# A nanobody interface on a cold-shock protein

The nanobody covers a set of strands and adjoining loops on a cold-shock protein from the Telluria group, a surface where exposed hydrophobic side chains lie beside charged ones. All structures and effects on binding described here are computed, and none is measured in the laboratory.

Target sequence: MITHTGTIHWFSRLKGIGQIRPDAGGYDVMADIGDFVETQPPGALADKLVAYQLDTSALGGRATQIHVVRRI

Starting binder: QVQLQESGGGLVQAGGSLRLSCAASGRGFDVLIMGWFRQAPGTEREFVAAIFWVGGITYYADSVKGRFTISIDKAKNTVYLQMNSLKPEDTAVYYCAAYVRLSNGKSKQYWGQGTQVTVSS

Predicted structure:
Amino acid sequence: MITHTGTIHWFSRLKGIGQIRPDAGGYDVMADIGDFVETQPPGALADKLVAYQLDTSALGGRATQIHVVRRI
Amino acid sequence: QVQLQESGGGLVQAGGSLRLSCAASGRGFDVLIMGWFRQAPGTEREFVAAIFWVGGITYYADSVKGRFTISIDKAKNTVYLQMNSLKPEDTAVYYCAAYVRLSNGKSKQYWGQGTQVTVSS
Repeated sequence: MITHTGTIHWFSRLKGIGQIRPDAGGYDVMADIGDFVETQPPGALADKLVAYQLDTSALGGRATQIHVVRRI
Repeated sequence: QVQLQESGGGLVQAGGSLRLSCAASGRGFDVLIMGWFRQAPGTEREFVAAIFWVGGITYYADSVKGRFTISIDKAKNTVYLQMNSLKPEDTAVYYCAAYVRLSNGKSKQYWGQGTQVTVSS
């Protein structure tokens, strides 16, 4: 199991969907609000750093088990 | 709950064009993303193209960029794949897929039955 990292490129709270730009490059992958491990507080998700698992069976890739990465 | 119906496959000579269509039907869902995968015999199913239902953001596999164009008709819940400059290596069964939000708030990806595209040299 490989953990991927990236940055949320854009996210619509209204539609519950957005895209993550992978640190490793390649196509942006889909992020669904239901795939975040923790409920995210109100506010913009764009530009937040995330770690996730990649499901390549989904259209263009889907991030699952998404964690927002905090600086220590 | 969601049914996907592909059409438009067939036999075409190399350099030719085909247009695939896929309509989503059923109740209690909102389409979020639709797109296409393909699979040739003896190979893994591979991603071809996808389009977000809202905003129209598209993305393509490198192997089809510049030759294939994905588009939608929201009124018909239908996605299209215009395939130009076809090559024998494009020969595959093409599967429509839809990622939807169900009325219970959960999301699920549905698959069509597939349509054969055969490109002769």

Numbering is sequential along each chain, without an antibody scheme. Every change is in the binder, and each mutant is made from and compared with the working design, the best so far.

## CDR3 and the neighbouring loops

The first mutant is S107→Y + Q109→I. In CDR3, S107 hydrogen-bonds to target D32, while Q109 bonds to the backbone of target S57 and L59 and rests against A58. The predicted association deteriorates sharply. No reliable binding arrangement emerges; lost hydrogen bonds may be responsible, but the two changes cannot be separated.

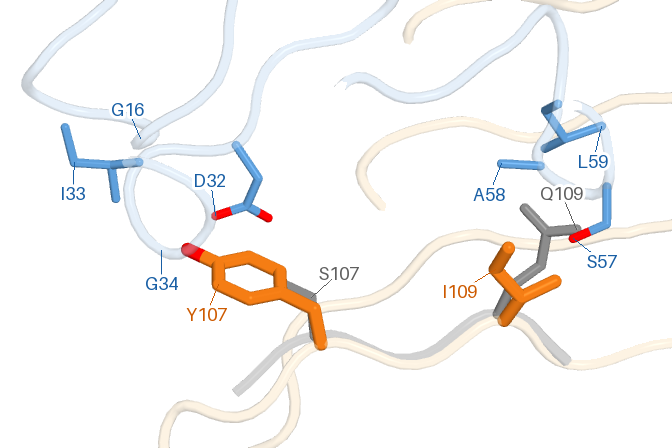
S107→Y + Q109→I is laid onto the earlier pose near target D32 and S57 to L59, with old side chains gray, new ones orange and target residues blue. Only one of the repeated predictions is pictured each time, with dashes for its possible hydrogen bonds; only those that persist from model to model count as bonds in the text.

Y99→L replaces a CDR3 tyrosine that lies against target I17, M30, D32 and R62 and hydrogen-bonds to D32. The modelled binder appears to bind far less tightly. Its placement is uncertain, plausibly because leucine supplies neither the broad ring nor the hydroxyl.

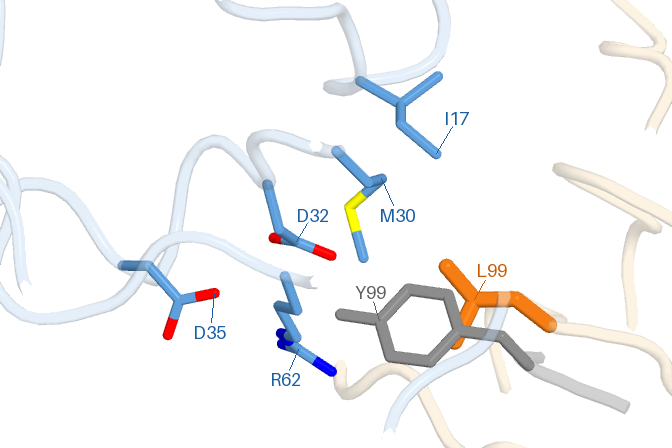
Y99→L is shown with target I17, M30, D32 and R62.

G35→P + S107→T alters a CDR1 glycine that grazes target L59 and the serine bonded to target D32. The pair is expected to weaken the complex greatly. There is no dependable structure to inspect, though proline could distort the binder's backbone and threonine could crowd the aspartate.

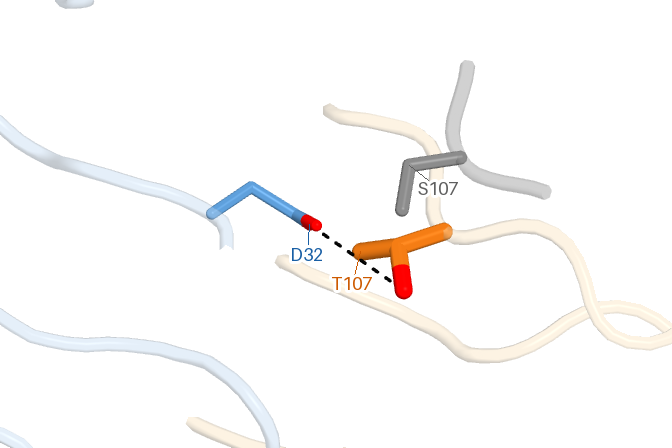
S107→T is shown beside target D32.

In CDR2, V54→K + I57→H replaces residues that touch target K15 and W10, respectively. The computed association seems to deteriorate. Binder K54 still meets target K15, but H57 has no stable partner. Both the pairing of lysines and the loss of hydrophobic cover on the tryptophan may contribute.

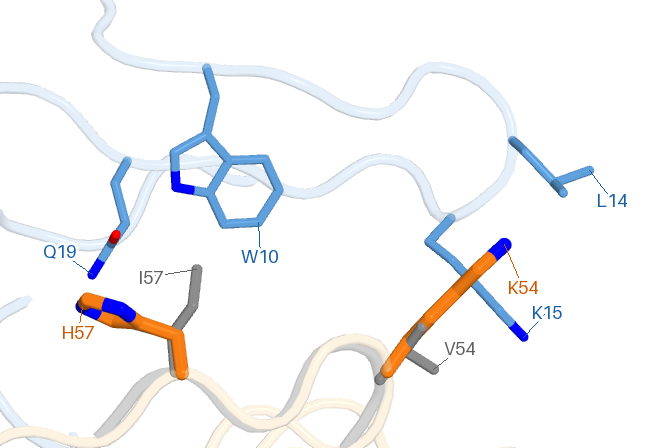
V54→K + I57→H is shown with target W10 and K15.

F52→V + Y99→W changes two aromatics: CDR2 F52, which contacts target W10, I17, Q19 and M30, and the tyrosine bonded to target D32. The binder is predicted to bind much less tightly. It cannot be placed with confidence, and shrinking one side chain while enlarging the other may spoil the fit against the strands.

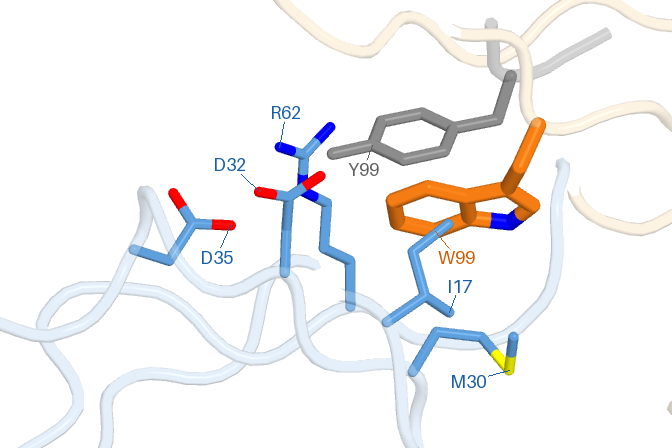
Y99→W is shown among target I17, M30, D32 and R62.

Q109→F replaces only the glutamine that bonds to the backbone of target S57 and L59. This is expected to weaken the complex severely. No trustworthy pose results. Phenylalanine, like the earlier isoleucine, cannot make side-chain hydrogen bonds, which suggests that this target loop needs a polar partner.

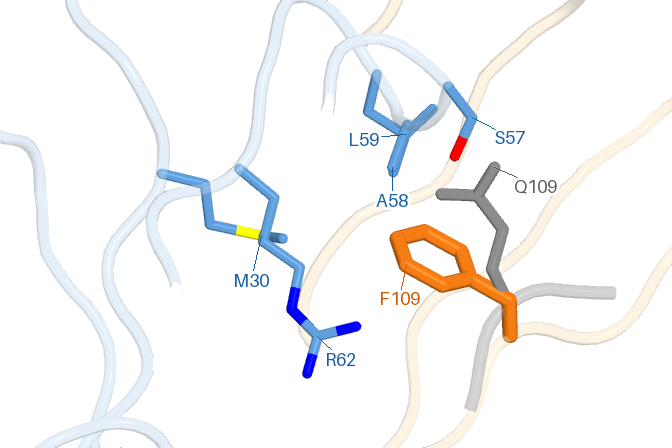
Q109→F is shown against target S57, A58 and L59.

## Around binder position 59

L32→I + Y59→R alters a CDR1 leucine resting on target I17 and a CDR2 tyrosine that bonds to the backbone of target L59 and touches G60. The modelled association deteriorates. Binder I32 keeps its contact, while R59 lies against target Y27 and D28, bonding to the latter's backbone. Elsewhere, binder F52 loses target W10, binder Y99 loses target I17, and binder D62 loses its backbone bond to target Y27. These losses may outweigh the arginine's new contacts.

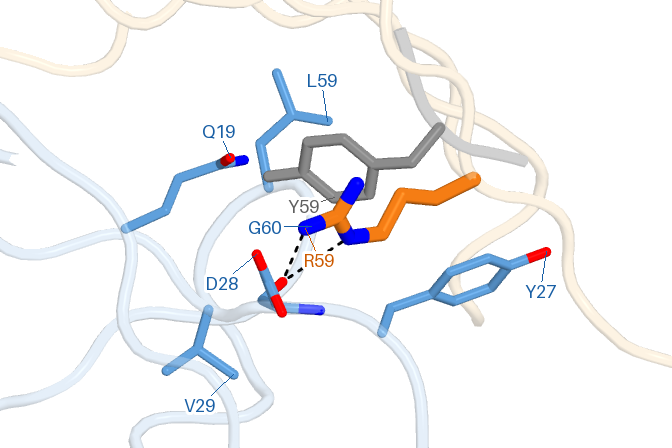
Y59→R is shown with target Y27, D28, L59 and G60.

Y59→P + R101→L removes the same tyrosine and a CDR3 arginine that forms a salt bridge with target D32 and bonds to the backbone of target K15 and G16. In the prediction, the binder appears to bind far less tightly. Its position is unresolved. Leucine cannot reproduce the arginine's polar contacts, and proline may disturb the binder's strand.

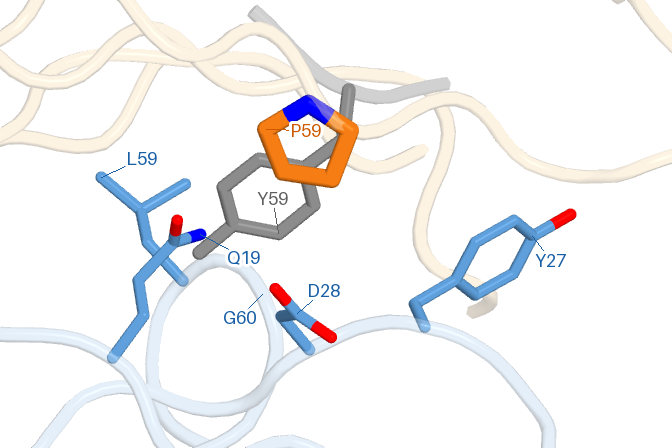
Y59→P is shown near target Y27, L59 and G60.

Y59→L changes that tyrosine alone, at its contact with target L59 and G60. This is expected to strengthen the complex, and the mutant becomes the working design. The leucine only brushes target Q19, D28 and G60, so the contacts do not explain the gain, although the tyrosine's hydrogen bond seems dispensable.

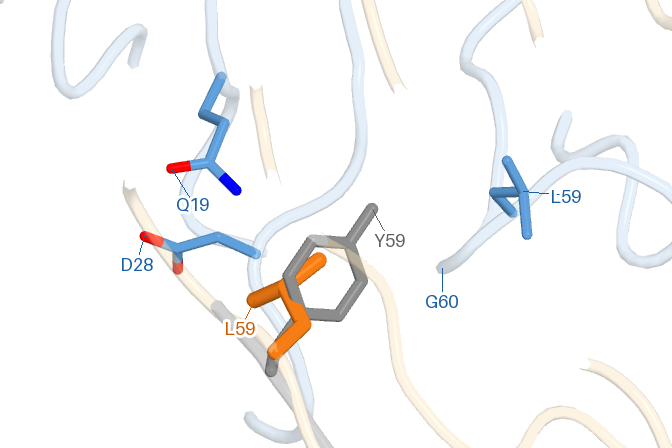
Y59→L is shown with target Q19, D28 and G60.

## The CDR3 edge

L59→M + S107→R replaces the binder's lightly engaged new leucine and the serine bonded to target D32. The computed association deteriorates markedly. Binder M59 makes the same glancing contacts, while R107 forms a salt bridge with target D32 and bonds to the backbone of target K15 and G16. However, binder R101 loses its bond to target G16 and sits near the like charge of K15, and binder I33 and Y99 leave target I17. The second arginine may compete for a site the first already serves.

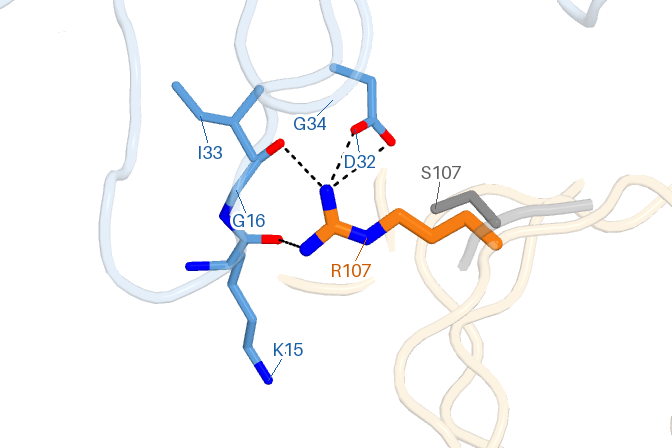
S107→R is shown with target K15, G16 and D32.

L102→E puts a charge at a CDR3 position with no persistent target contact. The binder is predicted to bind about as tightly, and the change is not kept. Glutamate also finds no steady partner, which probably explains the indifference.

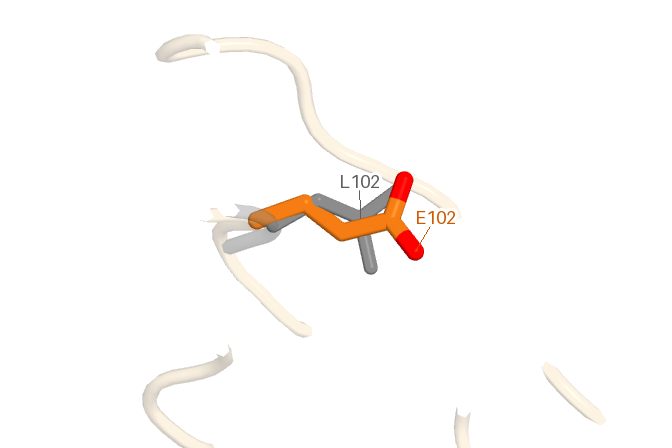
L102→E is shown with no target residue close enough to draw.

## CDR1 and CDR2 over target W10, K15 and I17

V54→I + G55→F enlarges a CDR2 valine touching target K15 and a glycine with no stable contact. The pair is expected to strengthen the complex, and both changes are carried forward. Both new side chains reach target W10, and I54 retains target K15. Binder F47 gains target Y27, while binder F37 loses target S57 and binder D62 its backbone bond to target Y27. Fuller burial of the tryptophan is the likely benefit, though neither change can be credited alone.

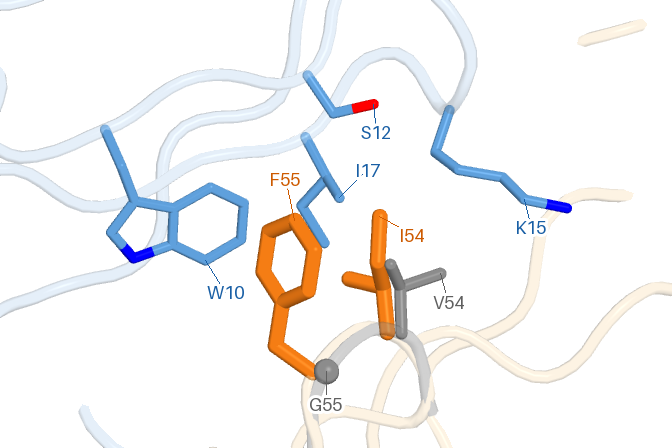
V54→I + G55→F is shown around target W10 and K15.

M34→L + Y99→W alters a CDR1 methionine that skims target L59 and the tyrosine now lying against target M30 and R62 and bonded to D32. The predicted association seems to deteriorate. Binder L34 remains marginal and W99 keeps the tyrosine's partners, but binder F52 loses target M30. The larger ring may disturb neighbouring packing, although tryptophan is never tested alone.

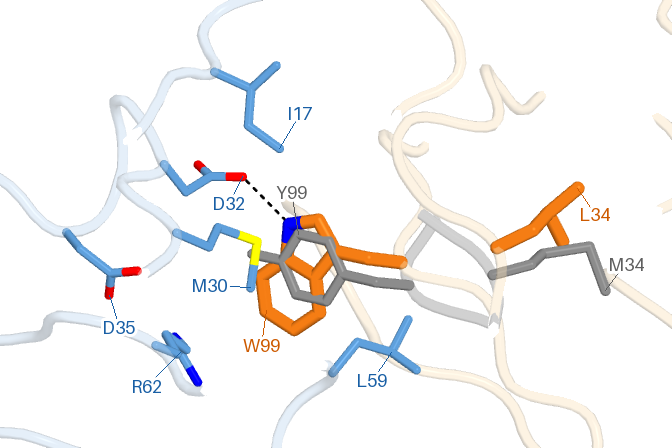
M34→L + Y99→W is shown with target M30, D32, L59 and R62.

L32→I now appears by itself, at the CDR1 contact with target I17. The modelled binder appears to bind less tightly. Isoleucine still touches target I17, but binder I33 and F52 lose that residue, and F52 also loses target M30. Branching nearer the backbone may unsettle the surrounding packing, so the earlier decline with Y59→R cannot simply be assigned to arginine.

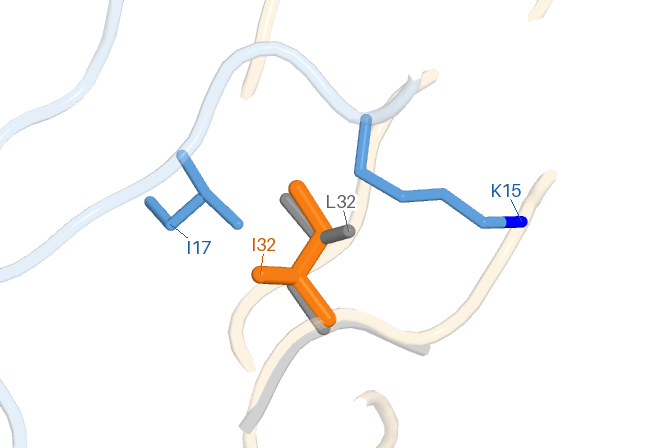
L32→I is shown beside target K15 and I17.

L32→D + M34→L replaces the same leucine on target I17 and the methionine at the fringe of target L59. The pair is expected to weaken the complex greatly. The aspartate forms a salt bridge with target K15, and binder F55 and R101 gain packing contacts. Yet binder I33 loses target I17, binder I54 loses target W10, and R101 loses its bond to target G16. A charge pair seems a poor exchange for hydrophobic contact here.

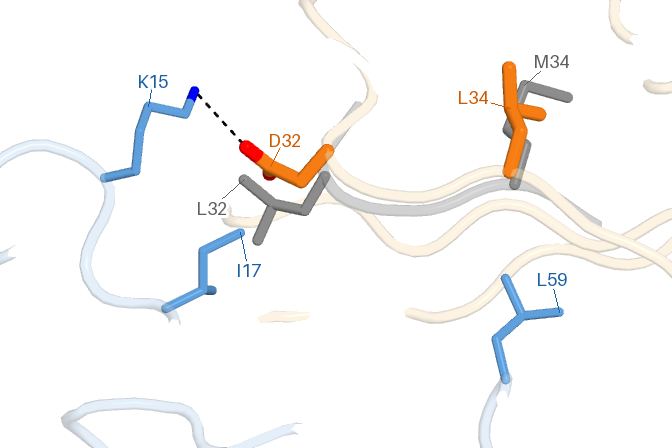
L32→D + M34→L is shown with target K15, I17 and L59.

D30→E + I33→V lengthens a CDR1 aspartate with no lasting contact and shortens an isoleucine touching target I17, M30 and L59. The predicted association improves, and both changes are kept. Binder E30 forms a salt bridge with target K15, V33 retains only target L59, and binder Y99 gains packing against target D32. The longer acid may help by reaching the lysine while binder L32 stays in place, but its effect is not separated from the valine's.

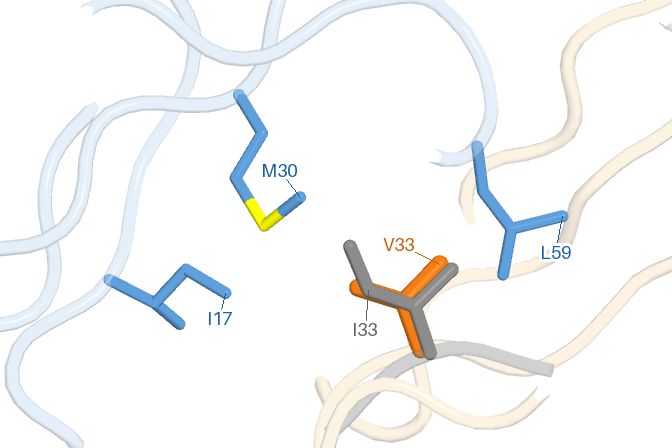
I33→V is shown with target I17, M30 and L59.

## The interface as a whole

The best design carries D30→E + I33→V + V54→I + G55→F + Y59→L. It has a confidently modelled interface and is predicted to bind far better than the starting binder.

Its sequence is: QVQLQESGGGLVQAGGSLRLSCAASGRGFEVLVMGWFRQAPGTEREFVAAIFWIFGITLYADSVKGRFTISIDKAKNTVYLQMNSLKPEDTAVYYCAAYVRLSNGKSKQYWGQGTQVTVSS

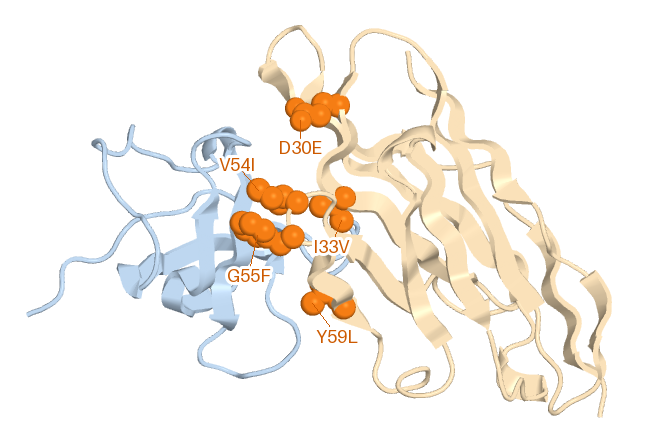
The whole final complex is shown with the target pale blue, the binder pale orange and side chains that differ from the start as orange spheres.

The predictions favor a hydrophobic centre with polar anchors around it. Binder F52 and Y99 lay aromatic rings over target I17 and M30, binder L32 adds a leucine against I17, and nonpolar side chains at binder positions 54, 55 and 57 surround target W10. Target L59 sits among binder V33, F37, F47, A50 and A97. Binder Y99, R101 and the small S107 supply polar partners for target D32, binder Q109 bonds to the target's loop backbone, and binder E30 meets target K15. At binder position 59, leucine is preferred to tyrosine.

The predictions disfavor leucine at binder position 99, a nonpolar residue at 109 and isoleucine at 32. With less certainty, because the changes come in pairs, they also argue against an acid at 32, proline at 35 or 59, a smaller residue at 52, lysine at 54, histidine at 57, tryptophan at 99, loss of R101 and added bulk at 107. A new salt bridge appears useful only where it spares the main packing and existing polar anchors.